Target, the Gfo/Idh/MocA-like oxidoreductase N-terminal domain-containing protein from Gracilibacillus (possibly one domain of it): MVFQKVAIVGWNQEVNAYISFLKDGLIENVEVIAIYDKDKSMKRVVNYHYPEIPFYHDYKEMMRKETVDAVLSFHPSLLHTR

Starting binder, a 123-residue nanobody: QVQLQESGGGLVQAGGSLRLSCTTSGRTSSIRELSWFRQAPGEEREFVGAIRISSGRTYYADSVKGRFTISRDNAKNTFYLQMNSLKTEDTAVYYCAAEMPFPRFPSALITYWGQGTQVTVSS

In silico complex, binder last:
């Protein structure tokens, strides 16, 4: 299995559980490379918990600057807005 | 985990046609939707069209409706974007994507992206 670069879209407590599973070795071949939330105020919260992971409040900027293999969305409709 | 690979991009004259392919591999049985997006330099990634796996229903962005058609070959784990009546405005890198539920987190979806294939439409 090739390492997949995951961007997380939407901050909530499930994100903490997911990253905890990664750190405990329960999820293999994945790297969380970015966290996005539309609420700019979430930057402080995210940086406190995960200072090593870049935070974005602009989805387009994140997708442009990062090589993203997969997007894990805790706000599922963001990618399919038509 | 799912991997996607686009192919079939290239240079084509305005008014011409091109067919893109997206091959899916890995744990593909839970895919709910397969879609195409495109991105021109300096622009946001734009939805082009999708096929819902459960129903086979397709839907398209207004800018491509009537010109582009999505189809699948279930036996080959491949889906296609047939692009007709191409315009210079269709020039972009085209990405395929697969969306599926994320099993341990019931409110979450995961979308896997391909690496993209360049389509250039000359006047």
């Amino acid at each position: 299995m090739v390492f997949q670069k995951v961007a997380i879209v939407g901050w909530n407590q499930e994100v903490n559980a997911y990253i905890s599973f990664l750190k405990d070795g329960l999820i293999e071949n994945v790297e969380v490379i970015a966290i996005y939330d539309k609420d700019k105020s979430m930057k402080r919260v995210v940086n406190y918990h995960y200072p090593e992971i870049p935070f974005y409040h602009d989805y387009k900027e994140m997708m442009r600057k990062e090589t993203v293999d997969a997007v894990l969305s805790f706000h599922p409709s963001l990618l399919h807005t038509r | 985990q799912v991997q996607l690979q686009e192919s079939g991009g290239g240079l084509v004259q305005a008014g011409g046609s091109l067919r893109l392919s997206c091959t899916t591999s890995g744990r593909t049985s839970s895919i709910r939707e397969l879609s195409w997006f495109r991105q021109a330099p300096g622009e946001e990634r734009e939805f082009v069209g999708a096929i819902r796996i459960s129903s086979g229903r397709t839907y398209y962005a207004d800018s491509v409706k009537g010109r582009f058609t999505i189809s699948r070959d279930n036996a080959k784990n491949t889906f296609y974007l047939q692009m007709n009546s191409l315009k210079t405005e269709d020039t972009a890198v085209y990405y395929c994507a697969a969306e599926m539920p994320f099993p341990r987190f019931p409110s979450a979806l995961i979308t896997y992206w391909g690496q993209g294939t360049q389509v250039t439409v000359s006047s």

Residues are numbered sequentially along each chain, not by an antibody scheme. All structures and outcomes here come from computational predictions of the interface, not from measurements.

The site combines a target strand with a neighboring helix. Binder Leu109 and Thr111 in the CDR3 loop, with framework Trp113, make backbone hydrogen bonds to target Ser73, Val71 and Asp69, respectively. Binder Phe102, Phe105 and Ile110 cover a largely hydrophobic surface that includes target Tyr18, Phe21, Leu72 and Phe74. Binder Glu33 and Glu44 form salt bridges with target Arg82 and Lys60.

Each trial mutates the reference, the best design so far, and is ranked against it. Mutations carry forward only when a trial ranks higher.

## Trial 1

Problem: Binder Thr111 hydrogen-bonds through its backbone to target Val71. How does T111L fare?

Solution: It ranks lower. The backbone bond survives, but binder Phe105 loses contact with target Glu14. Threonine branches at its beta carbon, a shape that favors strands, so leucine may suit this extended segment less well.

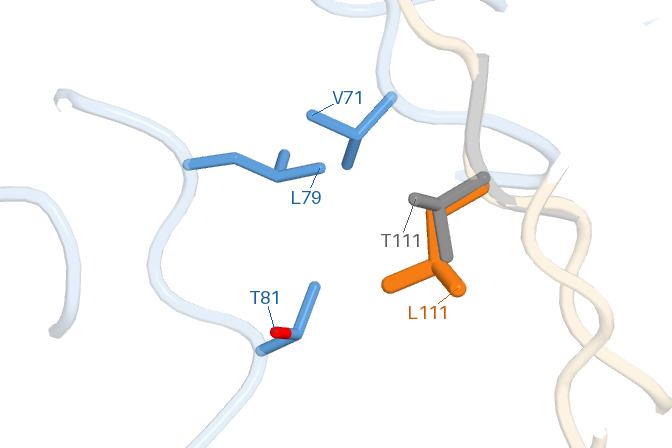
T111L, with the old side chain gray, the new one orange, and target Val71, Leu79 and Thr81 blue. Here and below, any dashes link polar atoms that lie close in one sampled model; only those that persist from model to model count as bonds in the text.

## Trial 2

Problem: Binder Ser107 hydrogen-bonds to target Glu14, while binder Leu109 pairs with target Ser73 and rests on Pro76. What does S107Q/L109V do?

Solution: The ranking hardly moves. Gln107 loses the hydrogen bond and only grazes target Ser73 and Phe74, while Val109 keeps the backbone pairing and trades target Pro76 for Leu79. Elsewhere, new contacts with target Gln4, Phe21 and Ile27 may offset losses at Arg82 and Glu14.

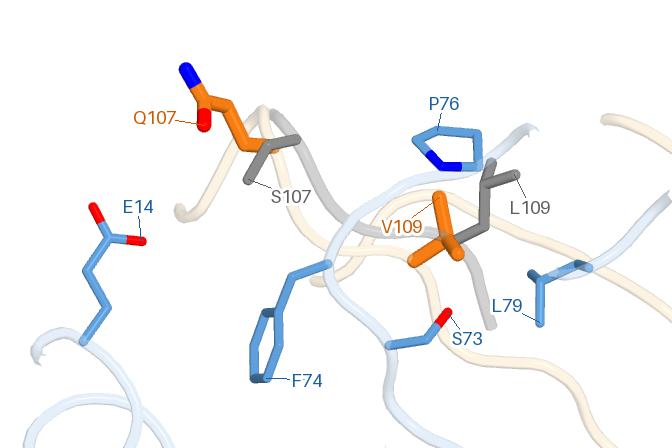
S107Q/L109V beside target Glu14, Ser73, Phe74, Pro76 and Leu79.

## Trial 3

Problem: In CDR3, Glu99 has no steady partner, and Ile110 lies against target Ala70 and Leu72. Where does E99Y/I110F rank?

Solution: Far lower, with no reliably predicted complex. The aromatic rings may be too bulky here, though this trial cannot separate their effects.

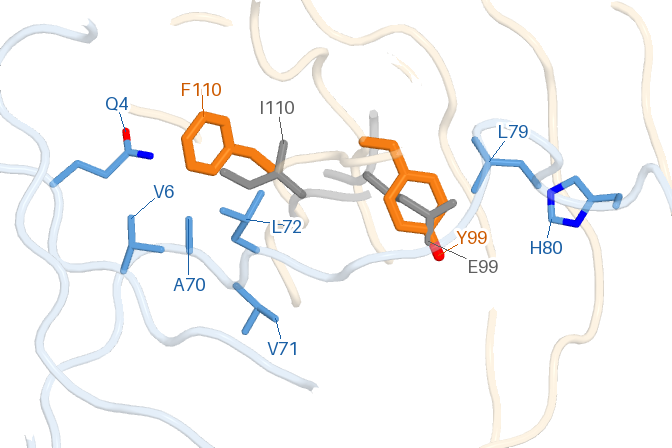
E99Y/I110F near target Ala70, Leu72, Leu79 and His80.

## Trial 4

Problem: Binder Pro103 makes no steady contact, Arg104 touches target Phe21, and binder Phe105 sits among target Glu14, Ala17, Tyr18, Phe21 and Phe74. What follows from P103R/R104G/F105P?

Solution: The design ranks far lower, and its placement becomes uncertain. Losing the aromatic ring could be responsible, as could reshaping the loop by moving a proline and adding a glycine.

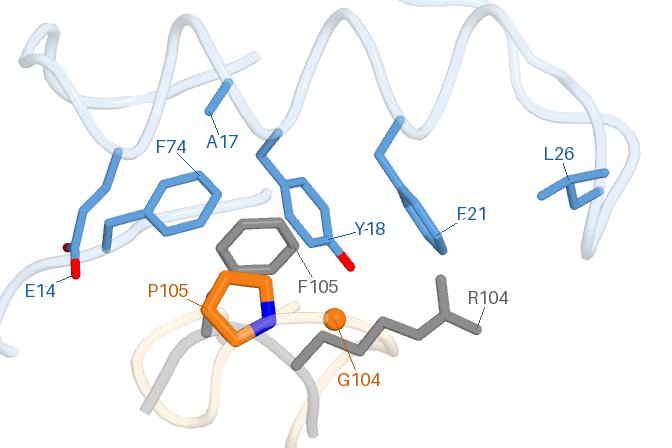
R104G/F105P with target Glu14, Ala17, Tyr18, Phe21 and Phe74.

## Trial 5

Problem: Arg57 in CDR2 has no steady target contact, and binder Thr111 pairs with the backbone of target Val71. How does R57S/T111V compare?

Solution: It ranks higher and becomes the reference. Ser57 also lacks a partner, while Val111 keeps the backbone bond and adds packing against target Leu79. Valine preserves threonine's branching with a more hydrophobic surface, a plausible source of the gain, although neither mutation is tested alone.

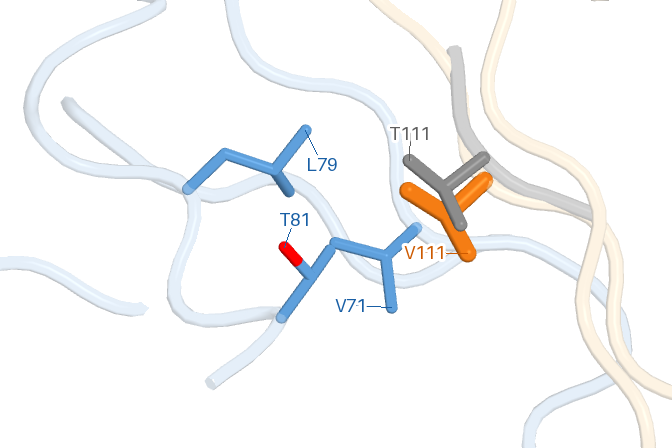
T111V beside target Val71, Leu79 and Thr81.

## Trial 6

Problem: Ala108 in CDR3 rests against target Phe74. What is the effect of A108F?

Solution: The ranking falls far lower, and no dependable binding arrangement emerges. The loop probably lies too close to the target here to fit a ring in place of a methyl group.

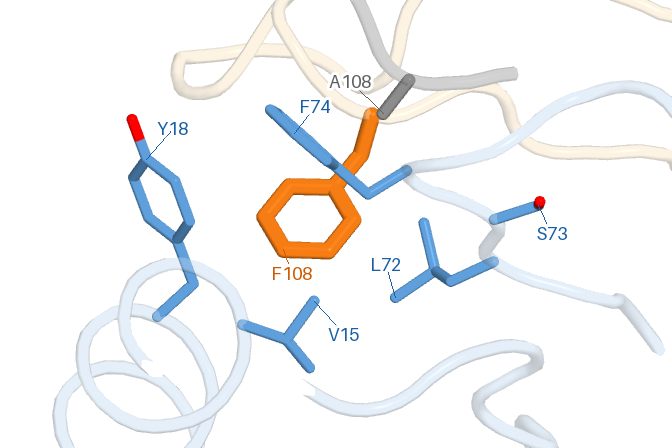
A108F among target Val15, Tyr18, Leu72 and Phe74.

## Trial 7

Problem: In the current reference, binder Glu99 just brushes target Thr81. How does E99L rank?

Solution: Lower, with Leu99 making no steady target contact. So faint a lost contact explains little; glutamate may supply a useful polar group or support the loop's shape.

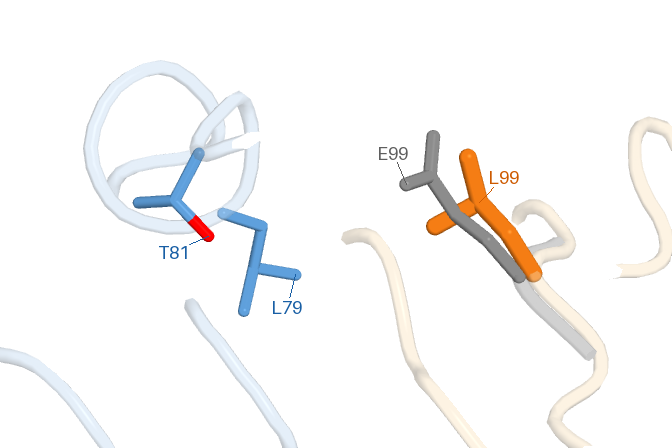
E99L near target Leu79 and Thr81.

## Trial 8

Problem: Binder Arg104 now grazes target Phe21, while binder Phe105 contacts target Glu14, Ala17, Tyr18, Phe21 and Phe74. What happens with R104K/F105Y?

Solution: The pair ranks lower. Lys104 only skims target Tyr18, Leu26 and Ile27. Tyr105 gains a hydrogen bond to target Glu14 but loses Ala17 and Phe21, and binder Phe37 and Tyr59 pick up target Arg82. The lost hydrophobic packing may outweigh these gains, though either mutation could be responsible.

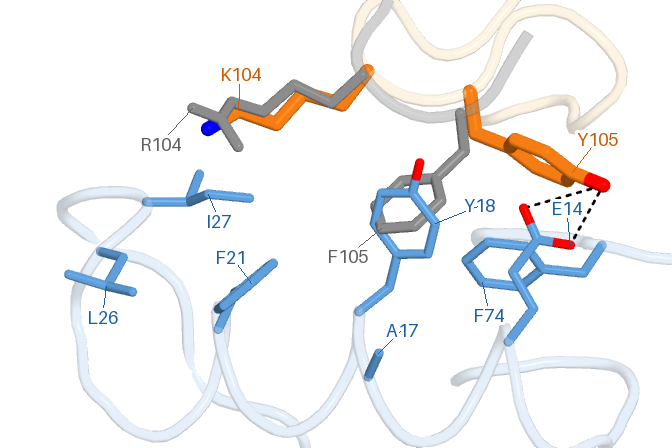
R104K/F105Y with target Glu14, Ala17, Tyr18, Phe21 and Ile27.

## Trial 9

Problem: E99A shortens the binder glutamate that lightly touches target Thr81. What is the result?

Solution: This design ranks far lower and cannot be placed with confidence. Since leucine also ranks lower, glutamate seems to matter more than its sparse contacts suggest, perhaps through both its length and its polarity.

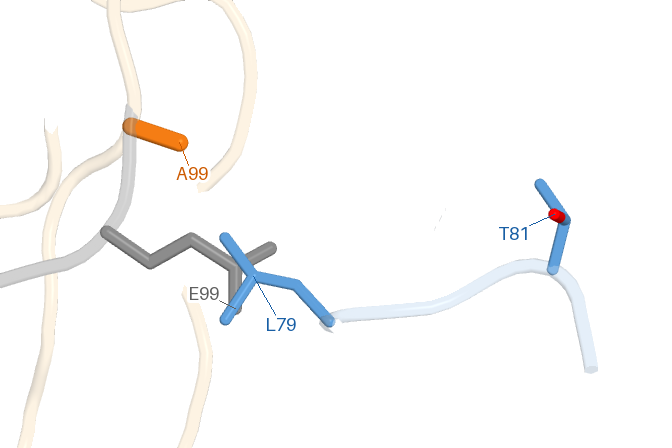
E99A beside target Leu79 and Thr81.

## Trial 10

Problem: Phe102 in CDR3 presses against target Tyr18 and Leu72. How does F102M fare?

Solution: It ranks higher, and Met102 joins the reference. Methionine keeps both partners, although binder Phe105 loses target Glu14 and binder Trp113 loses target Met63. The contacts do not explain the gain; a slimmer, flexible chain may fit more easily than a ring.

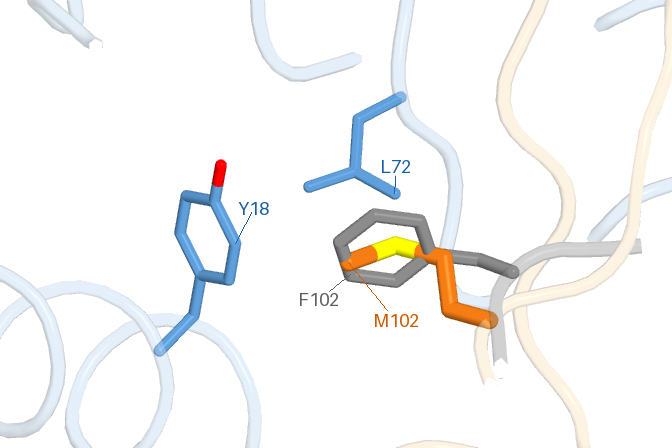
F102M against target Tyr18 and Leu72.

## Trial 11

Problem: Binder Arg104 leans on target Phe21, and binder Leu109 meets target Ser73 and Pro76. Where does R104L/L109M land?

Solution: About level with the reference, so neither mutation is kept. The old contacts remain, while Leu104 adds target Ile27 and Met109 adds target Leu79. Touching more hydrophobic surface is apparently not enough by itself.

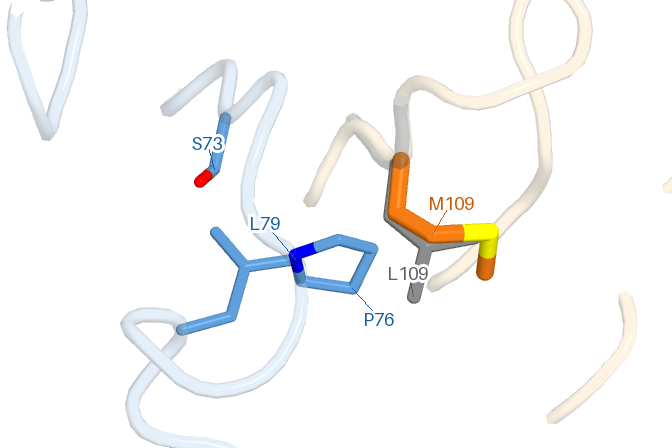
L109M with target Ser73, Pro76 and Leu79.

## Trial 12

Problem: Binder Ser107 now only skims target Glu14, Ser73, Phe74 and Pro76, and binder Val111 pairs with target Val71. What does S107L/V111L do?

Solution: It ranks far lower, leaving the complex poorly defined. Leucine at 111 again removes beta branching, and a larger residue at 107 may add crowding, but their shares are unknown.

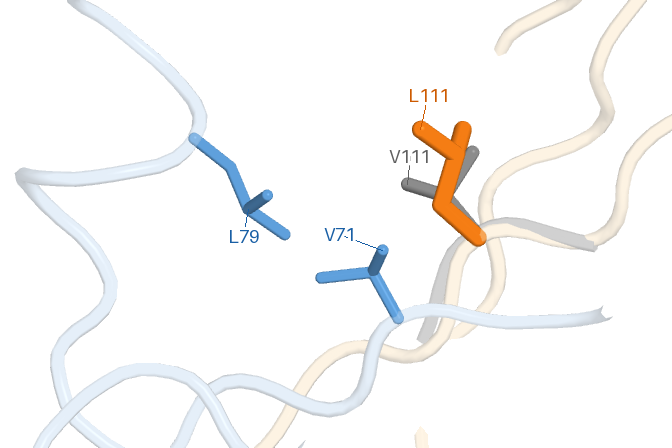
V111L beside target Val71 and Leu79.

## Trial 13

Problem: Binder Arg104 contacts target Phe21, binder Ser107 grazes the surface around target Phe74, and binder Tyr112 covers target Gln4 and Ala70. How does R104I/S107A/Y112N compare?

Solution: The combination ranks far lower and yields no trustworthy arrangement. Removing the tyrosine ring from the paired strand is a plausible cause, but the other mutations may contribute.

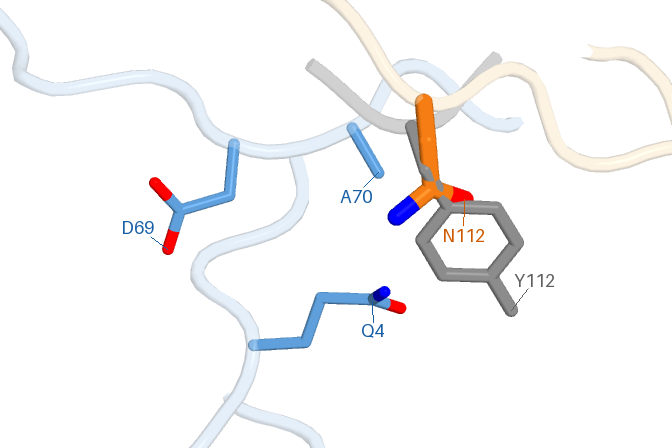
Y112N near target Gln4, Asp69 and Ala70.

## Trial 14

Problem: Tyr59 in CDR2 lightly touches target Arg82, and binder Ile110 sits on target Ala70 and Leu72. What comes of Y59F/I110F?

Solution: A far lower ranking, with the binder's position unresolved. Both trials containing I110F end this way, suggesting that a ring fits poorly there, although it is never tested alone.

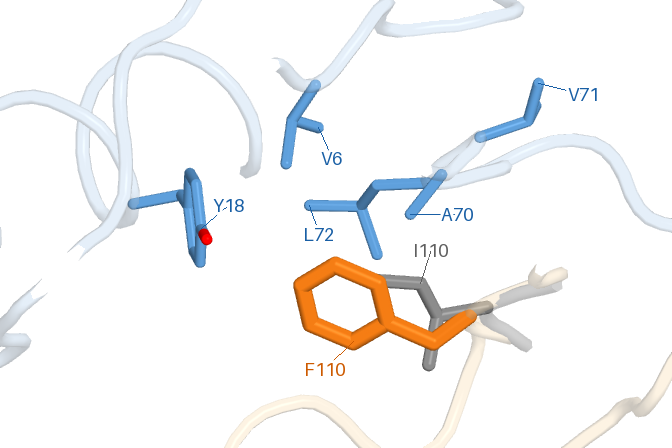
I110F among target Val6, Tyr18, Ala70 and Leu72.

## Trial 15

Problem: Binder Leu109 bonds to the backbone of target Ser73 and rests on Pro76. What does L109M do alone?

Solution: The ranking is essentially unchanged, and the reference stays. Met109 keeps both contacts and reaches target Leu79. Leucine, valine and methionine all preserve the backbone bond, which may matter more here than side-chain shape.

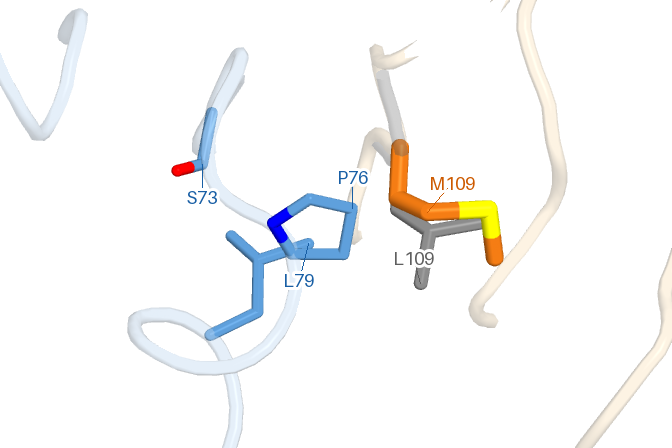
L109M beside target Ser73, Pro76 and Leu79.

## Trial 16

Problem: Binder Ile110 nestles against target Ala70 and Leu72. How does I110T rank?

Solution: Far lower, and the prediction settles on no clear complex. Threonine keeps beta branching but is smaller and polar. Together with the phenylalanine trials, this suggests a need for a hydrophobic side chain of about isoleucine's size.

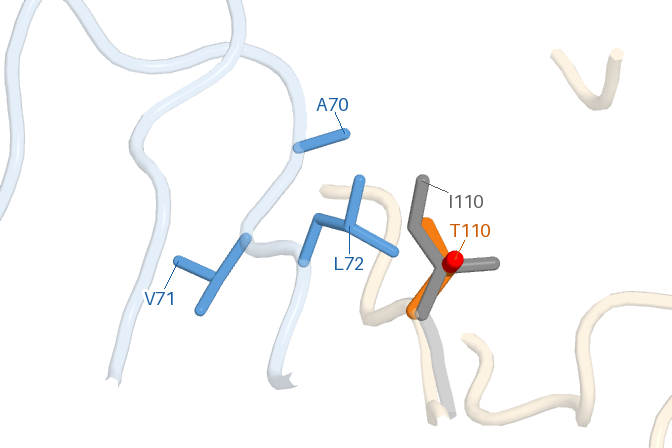
I110T with target Ala70, Val71 and Leu72.

## Trial 17

Problem: Binder Met102 contacts target Tyr18 and Leu72, binder Arg104 meets target Phe21, and binder Leu109 meets target Ser73 and Pro76. What happens with M102E/R104L/L109M?

Solution: The design ranks higher, and all three mutations enter the reference. The old contacts at these positions persist, and Leu104 adds target Ile27. Because R104L/L109M makes little difference to the same reference, M102E appears decisive, at least in their company. The contacts do not show why; glutamate's methylene groups may preserve packing while its charged tip reaches water.

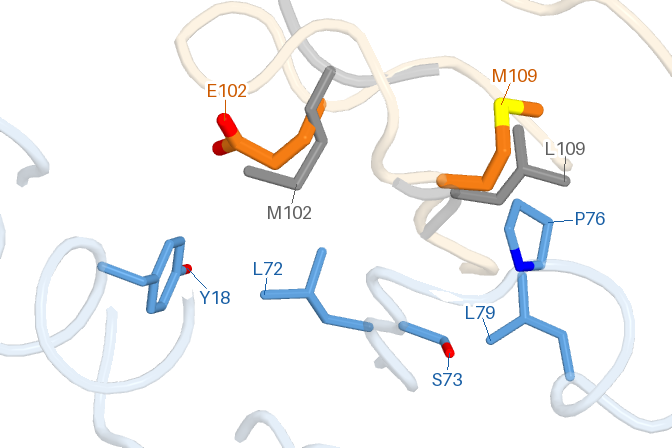
M102E/L109M with target Tyr18, Leu72, Ser73, Pro76 and Leu79.

## Trial 18

Problem: Binder Ser107 brushes target Glu14, Phe74 and Pro76, while binder Val111 pairs with target Val71 and contacts Leu79 and Thr81. How does S107K/V111W fare?

Solution: It ranks far lower, despite a new salt bridge from binder Glu99 to target Arg82. Lys107 merely grazes target Phe74 and Pro76, and Trp111 retains target Val71 and Leu79 but loses Thr81. Tryptophan's bulk and lack of beta branching may be unfavorable, though lysine could share the blame.

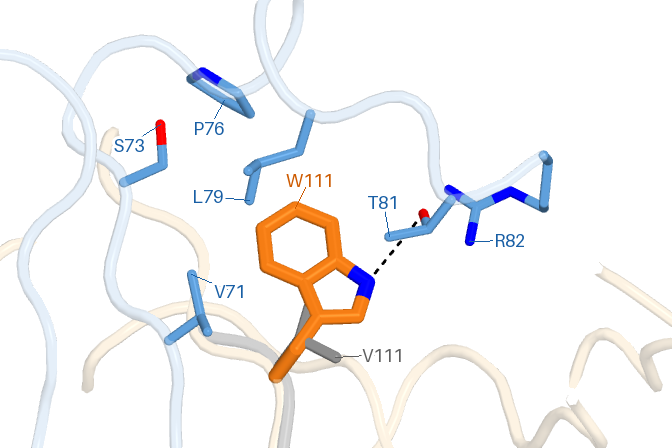
V111W near target Val71, Leu79, Thr81 and Arg82.

## The final design

The best design, from trial 17, carries R57S/F102E/R104L/L109M/T111V. It ranks far higher than the start, and its interface is confidently predicted.

Final sequence: QVQLQESGGGLVQAGGSLRLSCTTSGRTSSIRELSWFRQAPGEEREFVGAIRISSGSTYYADSVKGRFTISRDNAKNTFYLQMNSLKTEDTAVYYCAAEMPEPLFPSAMIVYWGQGTQVTVSS

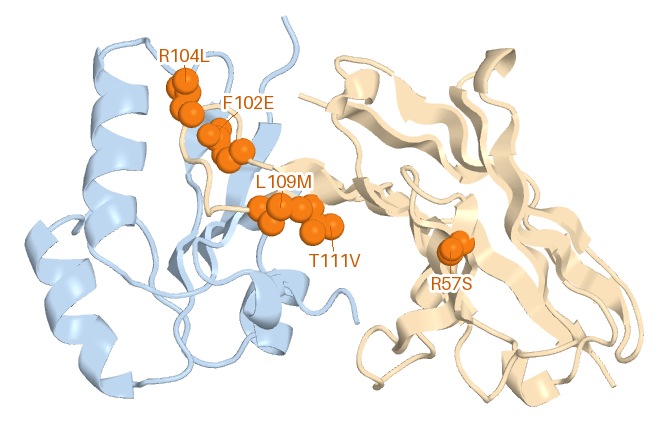
The whole final complex, with the target pale blue, the binder pale orange and the side chains that differ from the start as orange spheres.

## What this target wants

The predictions favor a binder whose residues 109, 111 and 113 pair with the backbone of target Ser73, Val71 and Asp69. Along that stretch they favor a small Ala108 against target Phe74, Ile110 against target Ala70 and Leu72, and a compact, beta-branched Val111 near target Leu79. Binder position 109 accepts leucine or methionine, and Tyr112 is retained over target Gln4 and Ala70.

Toward the target helix, the favored design keeps aromatic Phe105 on target Ala17, Tyr18 and Phe21. Binder position 102 does better with a flexible chain, methionine or, alongside Leu104 and Met109, glutamate. Binder Glu99, which ends up hydrogen-bonded to target Thr81, is worth preserving.

The predictions disfavor nonpolar replacements at binder position 99, a ring at 108, threonine at 110 and leucine at 111. Evidence from combined mutations also warns against rings at 110 or 111 and against replacing Phe105 or Tyr112. Throughout, a suitable side-chain shape appears to count for more in predicted binding than extra contacts do.